Biochemist: The site on this tail assembly chaperone is mostly helical, with leucines, isoleucines and methionines lying among lysines, glutamates and glutamines. How does a nanobody cover the greasy side chains while accommodating their polar neighbours?

The target is MFDVTTLSKRYFGLRLTVEADDGKRDIDLEIEPPKLKTMKRLMALSKSGEDENQIDMLTDAMQKLLSKNKSGYKVPRELIEELNFDELQAILEAFLSWIAEVQNQKN

The starting nanobody, numbered sequentially, is QVQLVESGGGLVQAGDSLRLSCAASGRTSGVLFMGWFRQAPGKERERVASILKGGVGTDYADSVKGRFTISRDNAKRTLYLQMNTLKPEDTAVYYCAAKGFLGPAYWGQGTQVTVSS

Predicted complex (target, then binder):
Amino acid sequence: MFDVTTLSKRYFGLRLTVEADDGKRDIDLEIEPPKLKTMKRLMALSKSGEDENQIDMLTDAMQKLLSKNKSGYKVPRELIEELNFDELQAILEAFLSWIAEVQNQKN
Amino acid sequence: QVQLVESGGGLVQAGDSLRLSCAASGRTSGVLFMGWFRQAPGKERERVASILKGGVGTDYADSVKGRFTISRDNAKRTLYLQMNTLKPEDTAVYYCAAKGFLGPAYWGQGTQVTVSS
Repeated sequence: MFDVTTLSKRYFGLRLTVEADDGKRDIDLEIEPPKLKTMKRLMALSKSGEDENQIDMLTDAMQKLLSKNKSGYKVPRELIEELNFDELQAILEAFLSWIAEVQNQKN
Repeated sequence: QVQLVESGGGLVQAGDSLRLSCAASGRTSGVLFMGWFRQAPGKERERVASILKGGVGTDYADSVKGRFTISRDNAKRTLYLQMNTLKPEDTAVYYCAAKGFLGPAYWGQGTQVTVSS
């Protein structure tokens, strides 16, 4: 019997740096490989055009994506909102590139 | 910042195949989506296919599902549209587009595809 839970998992490592009263703090996340519904959510961003809700859609997608991690940490929305746009975009670019590397290594 | 140049269009007969190419140059950091759009005379531009950065997710208009395939060669910085089983209703100018999450898309100049019956 094949058991999908025995498959070895690879994680995307991400460090978020946040400001706190006592200085900067790092939050380290091990992001799970995306499920089909996560990929559908990301593809939906391509269809929105110049909607006034694009920022909210990006924030929601990022929060859900990053909250699927090995430790089960639920990323607060305000943590995402403290990232600038360049950082959000860089995280998405790195994540997508990582997924592509995993797929290519299968052959 | 990014420049897109399409090629591969032409005149073909119904049932033929054709592969479009889109060469990207300039700054491509920040591009999250690429895609193909088309515009027939007297009609609005419509989305044909989209692909996420890295080639990891694709989406297609219903009218081309199963016939068209979008793909990307990261080493060549080139986007492809493989068009199989072409129909006269696929006749249009095909445009390559690239965008980040916010802001306007960057467009190529287009390449004409004409499918005769």

Structural biologist: It begins with CDR1 against target L45 and L92, CDR2 against M39, M43 and L96, and CDR3 against I55, L58 and F85. All structures here, and all verdicts on binding, are computed rather than measured. Each mutant is built on and compared with the best design so far, the template.

Biochemist: Does F33L+S50N enhance binding?

Structural biologist: No, it is predicted to reduce binding. In CDR1, F33 rests on target L45 and S46, while S50 in CDR2 grazes M43 and S46. The mutant has no reliable placement, so I cannot separate losing the ring from enlarging the serine.

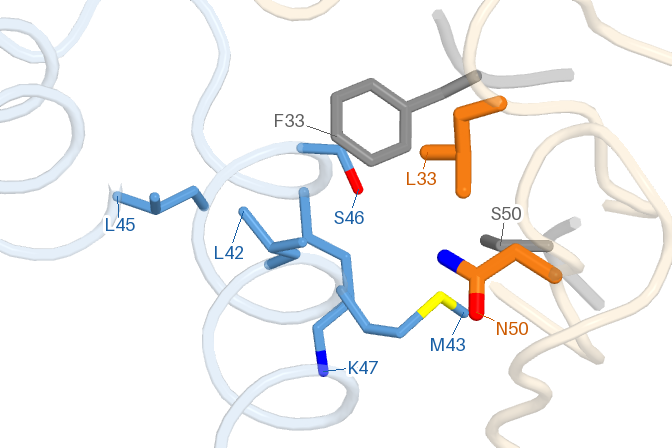
F33L+S50N near target M43, L45 and S46, with old side chains gray, new ones orange and target residues blue. Throughout, dashed lines are the polar contacts of just the one model drawn; some don't hold up in repeat predictions, and the text doesn't count them.

Biochemist: Is S29I+L52S a stronger binder, a weaker one, or no change?

Structural biologist: Weaker, by prediction. S29 in CDR1 only brushes target E93, but L52 in CDR2 covers L42, M43 and L96. The mutant's pose is uncertain. Putting a small hydroxyl against that greasy patch is the likelier cost.

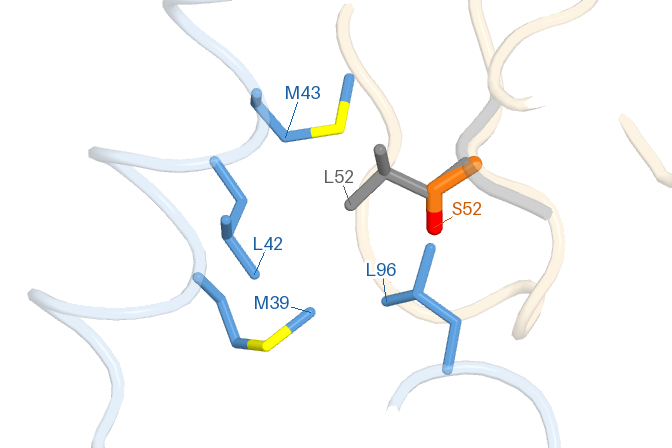
L52S, overlaid on the template's pose, with target L42, M43 and L96.

Biochemist: Does F33Q+F101W give the target a stronger partner?

Structural biologist: No, a weaker one is expected. Glutamine replaces the ring beside target L45, and tryptophan enlarges a CDR3 residue lying against L45, Q54 and L58. Either might spoil the fit, and no convincing complex emerges.

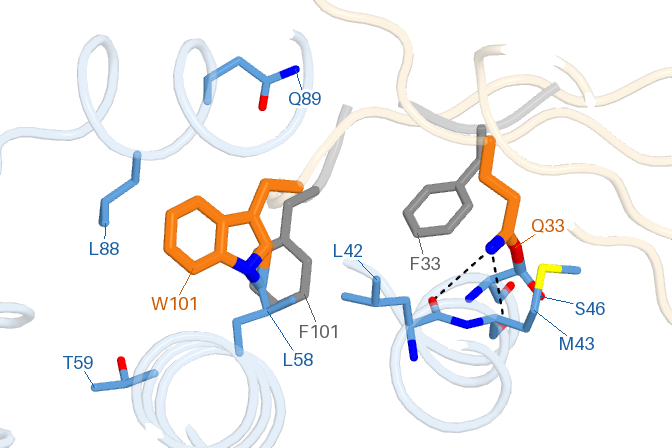
F33Q+F101W with target M43, S46, L58 and Q89.

Biochemist: Would you expect G57W+L102V to help engagement?

Structural biologist: No, predicted engagement seems unaffected. In CDR2, W57 reaches target L36, M39, K40 and M43, where glycine hardly touched. In CDR3, the shorter V102 keeps Q54 but gives up I55 and F85. Gain and loss may cancel, and the template stands.

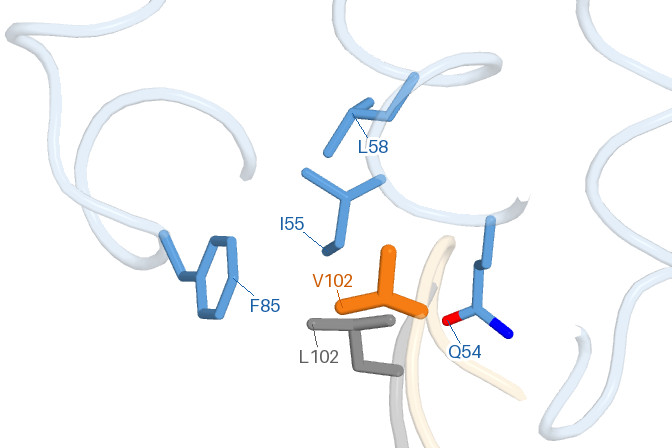
L102V with target Q54, I55, L58 and F85.

Biochemist: Which way does affinity move with F101L+G103S?

Structural biologist: Upward in the prediction, so this becomes the template. L101 leaves target L45 and Q54, keeps L58, and settles against L88, Q89 and L92, with a backbone hydrogen bond to Q89. Binder L102 also gains target L58. S103 makes no lasting contact, which points toward the leucine, though serine could be shaping the loop.

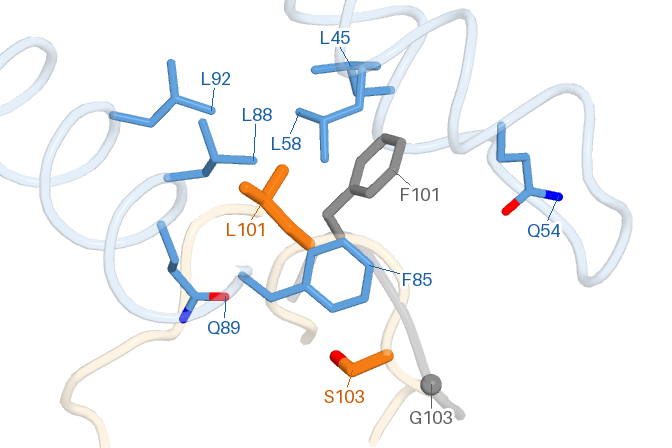
F101L+G103S with target L58, L88, Q89 and L92.

Biochemist: Where does L32F land relative to the template?

Structural biologist: Above it in predicted binding, and it is carried forward. This CDR1 position keeps target Q89, L92 and E93 and adds L96, so the broader ring probably buries more of the helix. Binder L101 shifts too, gaining target F85 while losing L88 and its hydrogen bond.

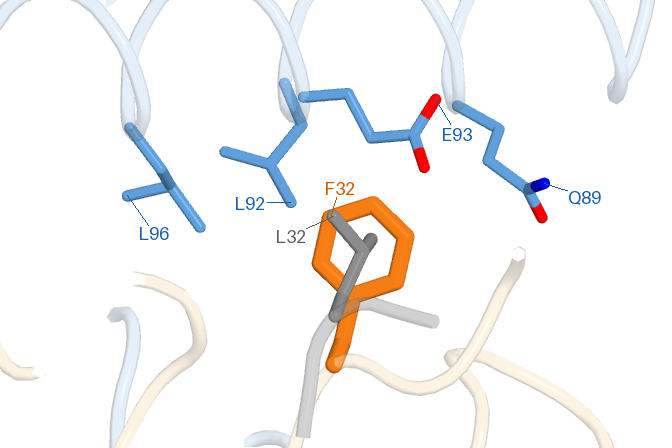
L32F with target Q89, L92, E93 and L96.

Biochemist: Does K99Y+L102Q enhance binding?

Structural biologist: No, computed binding falls sharply, and the pose is unresolved. K99 in CDR3 only skims target L45, S46 and S48, whereas L102 lies against Q54, I55, L58 and F85. A polar amide seems ill suited to that largely hydrophobic patch, although the tyrosine may contribute.

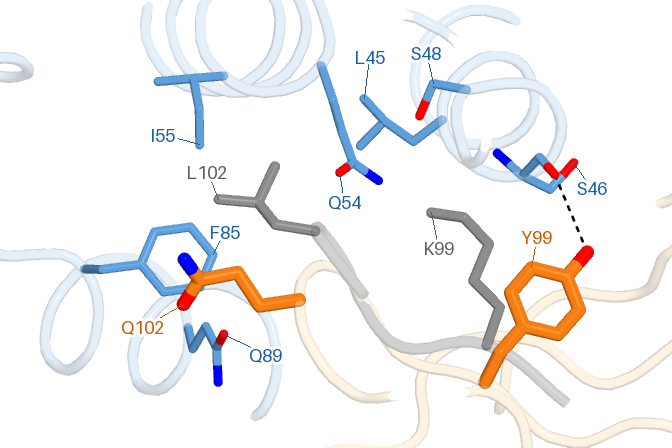
K99Y+L102Q with target L45, S46, I55 and F85.

Biochemist: How would you sort V56K+P104R: stronger, weaker or unchanged?

Structural biologist: Predicted to be much weaker. V56 in CDR2 nestles against target M39, I99, A100 and Q103, while P104 in CDR3 grazes E50. Burying a lysine could be costly, as could freeing the loop from proline, but there is no trustworthy pose to consult.

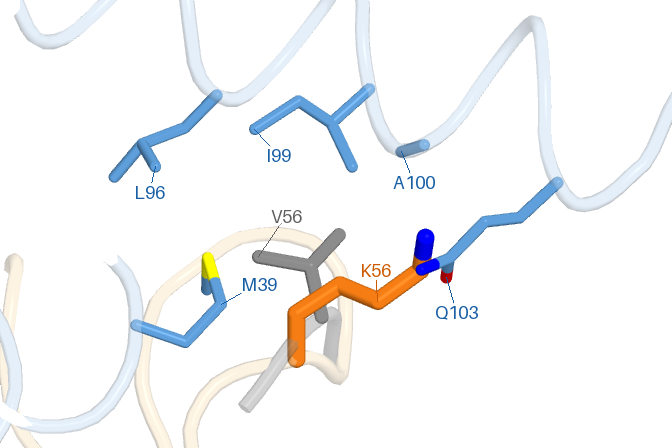
V56K, overlaid on the template's pose, with target M39, I99, A100 and Q103.

Biochemist: Does L101Y make a stronger partner?

Structural biologist: No, a far weaker one in the model. Tyrosine keeps target L92 and reaches L45 and L58, but abandons F85 and Q89, and binder L102 loses target L58. Together with the earlier phenylalanine and tryptophan, this suggests that a large ring seats less well here than leucine.

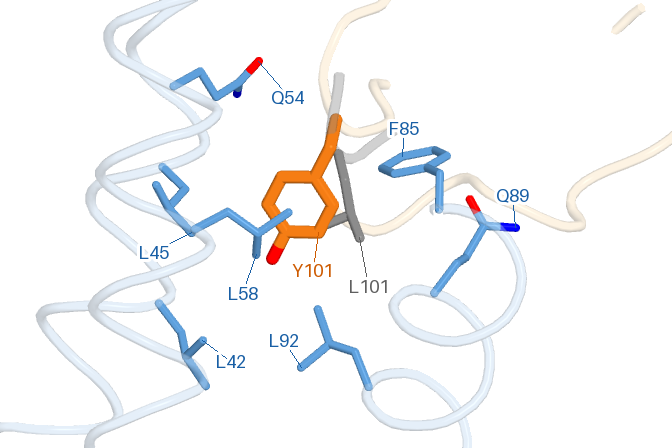
L101Y with target L45, L58, F85, Q89 and L92.

Biochemist: Should K53R help the binder engage?

Structural biologist: No, computed engagement is about the same. This CDR2 lysine already forms a salt bridge with target E93. Arginine preserves it and adds some packing on that glutamate, so either cation seems to serve. The template keeps lysine.

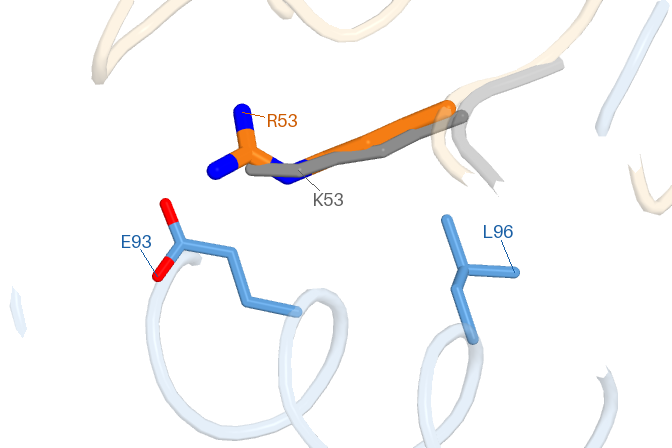
K53R with target E93 and L96.

Biochemist: In which direction does F33I move affinity?

Structural biologist: Steeply downward, as predicted. The phenylalanine lay on target L45 and S46, and with isoleucine the binder finds no dependable position. This substitution stands alone, so hydrophobicity is apparently insufficient: the ring's flat shape or reach probably matters.

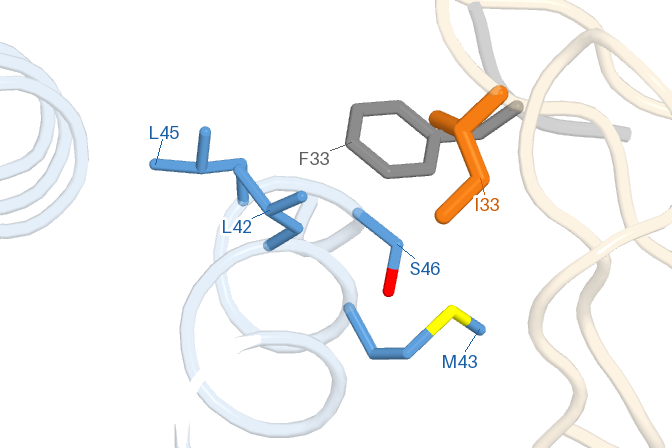
F33I with target L42, M43, L45 and S46.

Biochemist: Where does G30N land?

Structural biologist: On par in predicted binding, so glycine stays. In the template, this CDR1 residue scarcely meets target Q89 and E93. Asparagine makes a hydrogen bond to Q89, but that may merely replace bonds to water.

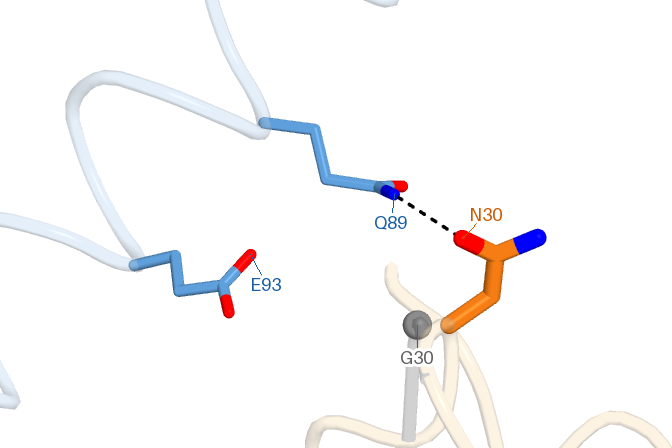
G30N with target Q89 and E93.

Biochemist: Does L52A enhance binding?

Structural biologist: No, modelled binding is reduced. Alanine retains target M43 but cannot reach L42 or L96. Binder F33 picks up target M43, and binder S50 hydrogen bonds to target S46, yet these apparently fail to repay the lost hydrophobic cover.

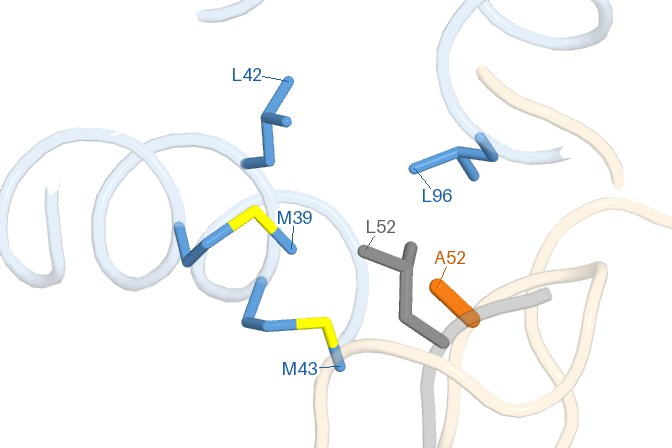
L52A with target L42, M43 and L96.

Biochemist: Stronger, weaker or no change for G54V+P104K?

Structural biologist: Much weaker, says the prediction. In CDR2, V54 packs against target L96 and A100, where glycine only grazed A100. K104 has no stable contact, even with target E50. The contacts don't explain so large a drop; replacing glycine or proline may disturb a loop's shape.

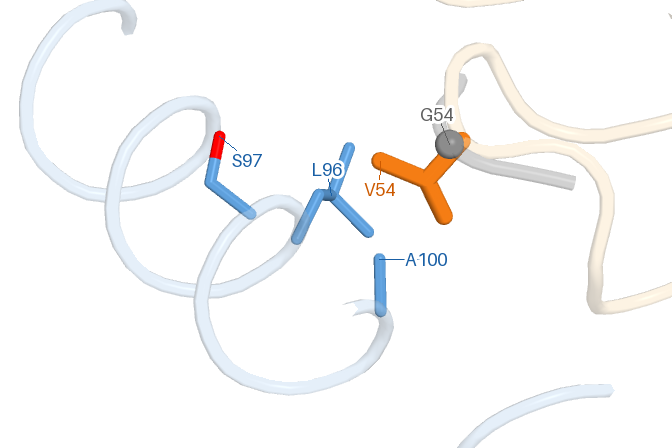
G54V with target L96, S97 and A100.

Biochemist: Would the target find a stronger partner in F32L+A105P?

Structural biologist: No, a weaker one is predicted. Going back to leucine withdraws position 32 from target L96, though binder K53 now touches it. Position 105 in CDR3 has no lasting contact either way, while binder L102 loses target I55. This agrees with the earlier gain from phenylalanine, but proline may share the cost.

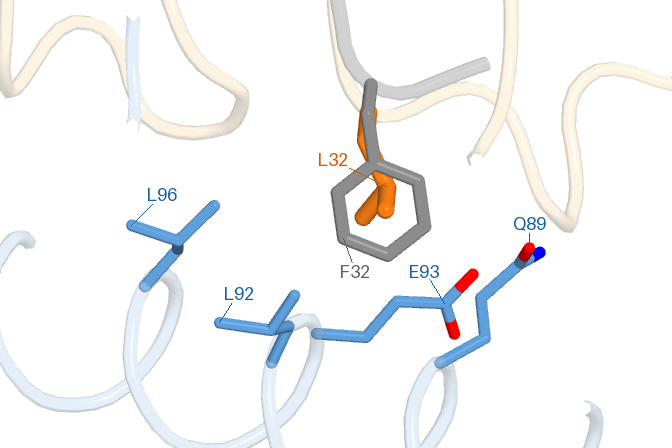
F32L with target Q89, L92, E93 and L96.

Biochemist: Would you expect F32W+L52S to help?

Structural biologist: No, it should hinder engagement severely, and the model gives no firm pose. Both original side chains touch target L96. Serine removes hydrophobic bulk and tryptophan may crowd the helix, but since shortening L52 is already unfavorable, I cannot judge tryptophan separately.

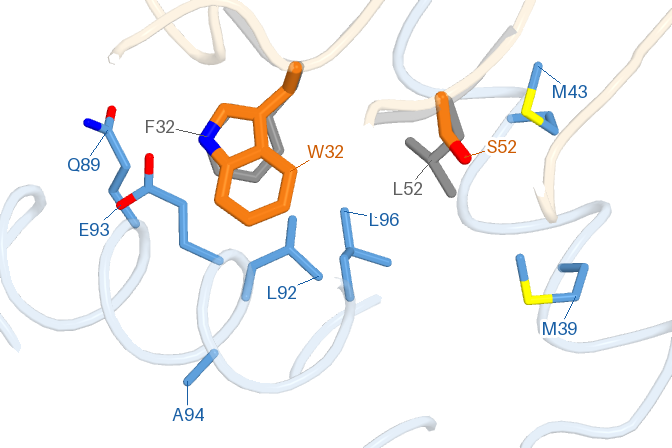
F32W+L52S, overlaid on the template's pose, with target M43, L92, E93 and L96.

Biochemist: Which way does affinity go with F33P+L52F?

Structural biologist: Far downward by computation, with no credible placement. Proline removes the ring from target L45 and S46 and constrains the backbone, while phenylalanine adds bulk beside L42, M43 and L96. The pair doesn't reveal whether position 52 alone could accept a ring.

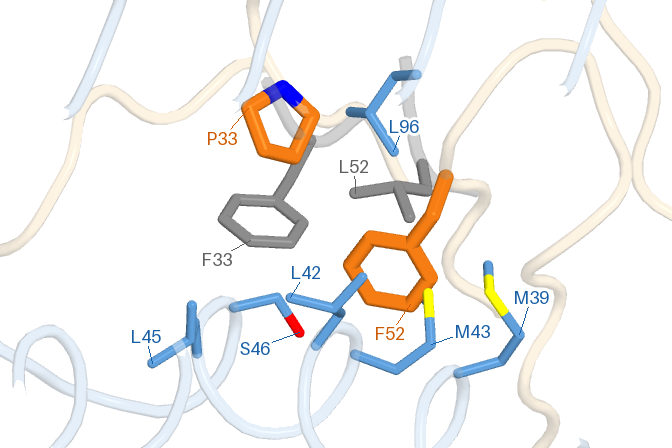
F33P+L52F, overlaid on the template's pose, with target L42, M43, L45 and L96.

Biochemist: Where does F32H land against the template?

Structural biologist: Far below it in predicted binding, and the pose is indeterminate. Histidine is still aromatic, but smaller and much more polar. I infer that target L92 and L96 need a nonpolar face, even with Q89 and E93 alongside.

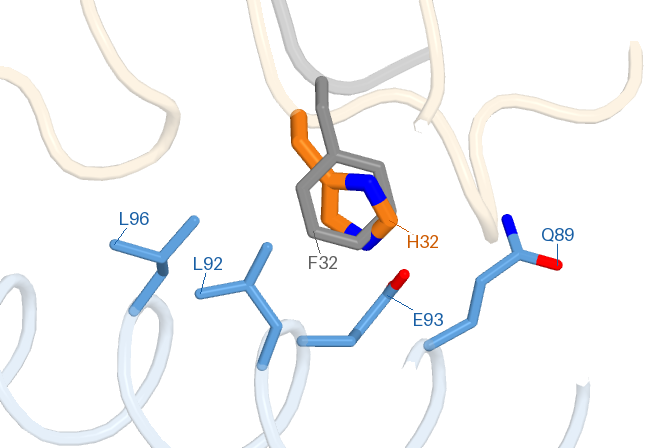
F32H with target Q89, L92, E93 and L96.

Biochemist: Does S50G+G57F enhance binding?

Structural biologist: Yes, it is predicted to, and it becomes the template. F57 lies across target M39, K40 and M43, which glycine left largely uncovered. G50 only grazes M43, but binder F33 and D59 now pack against that methionine, and framework R47 against target K47. The ring plausibly adds burial while glycine makes room, though neither is isolated.

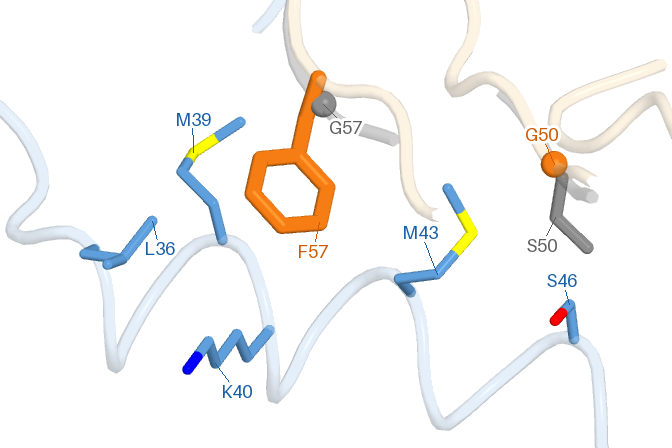
S50G+G57F with target M39, K40, M43 and S46.

Biochemist: Which design is best overall?

Structural biologist: That one, carrying L32F+S50G+G57F+F101L+G103S. It has a confidently modelled interface and is predicted to bind far better than the start.

Its sequence is QVQLVESGGGLVQAGDSLRLSCAASGRTSGVFFMGWFRQAPGKERERVAGILKGGVFTDYADSVKGRFTISRDNAKRTLYLQMNTLKPEDTAVYYCAAKGLLSPAYWGQGTQVTVSS

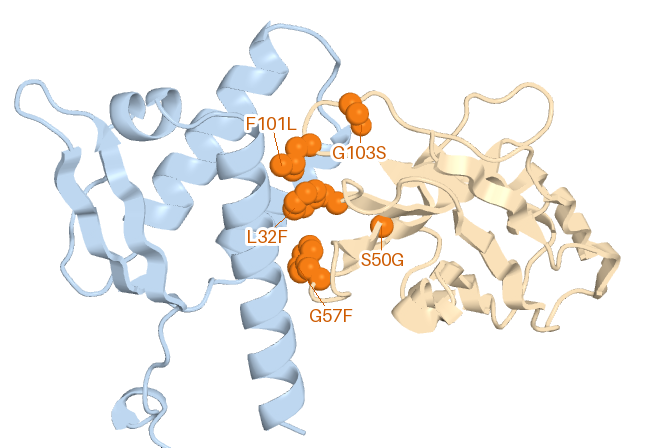
The final complex, with the target pale blue, the binder pale orange and side chains differing from the start as orange spheres.

Biochemist: So what does this target want from a binder?

Structural biologist: The predictions favor nonpolar side chains of the proper shape on all three loops. In CDR1, that means phenylalanine at 32 against target L92 and L96, and at 33 against M43, L45 and S46. In CDR3, it means leucines at 101 and 102 around target L58 and F85. In CDR2, the favored design has leucine at 52 on target L42, valine at 56 near I99, and phenylalanine at 57 over M39 and M43, accompanied by glycine at 50. Lysine or arginine at 53 can pair with target E93.

They argue against histidine at 32, replacing F33, shortening L52, or tyrosine at 101. With less certainty, because those substitutions come in pairs, they discourage polar or charged residues at 56 and 102 and replacing G54 or P104. An extra polar contact at the edge brings no clear predicted gain, so well-fitted cover of the hydrophobic patches comes first.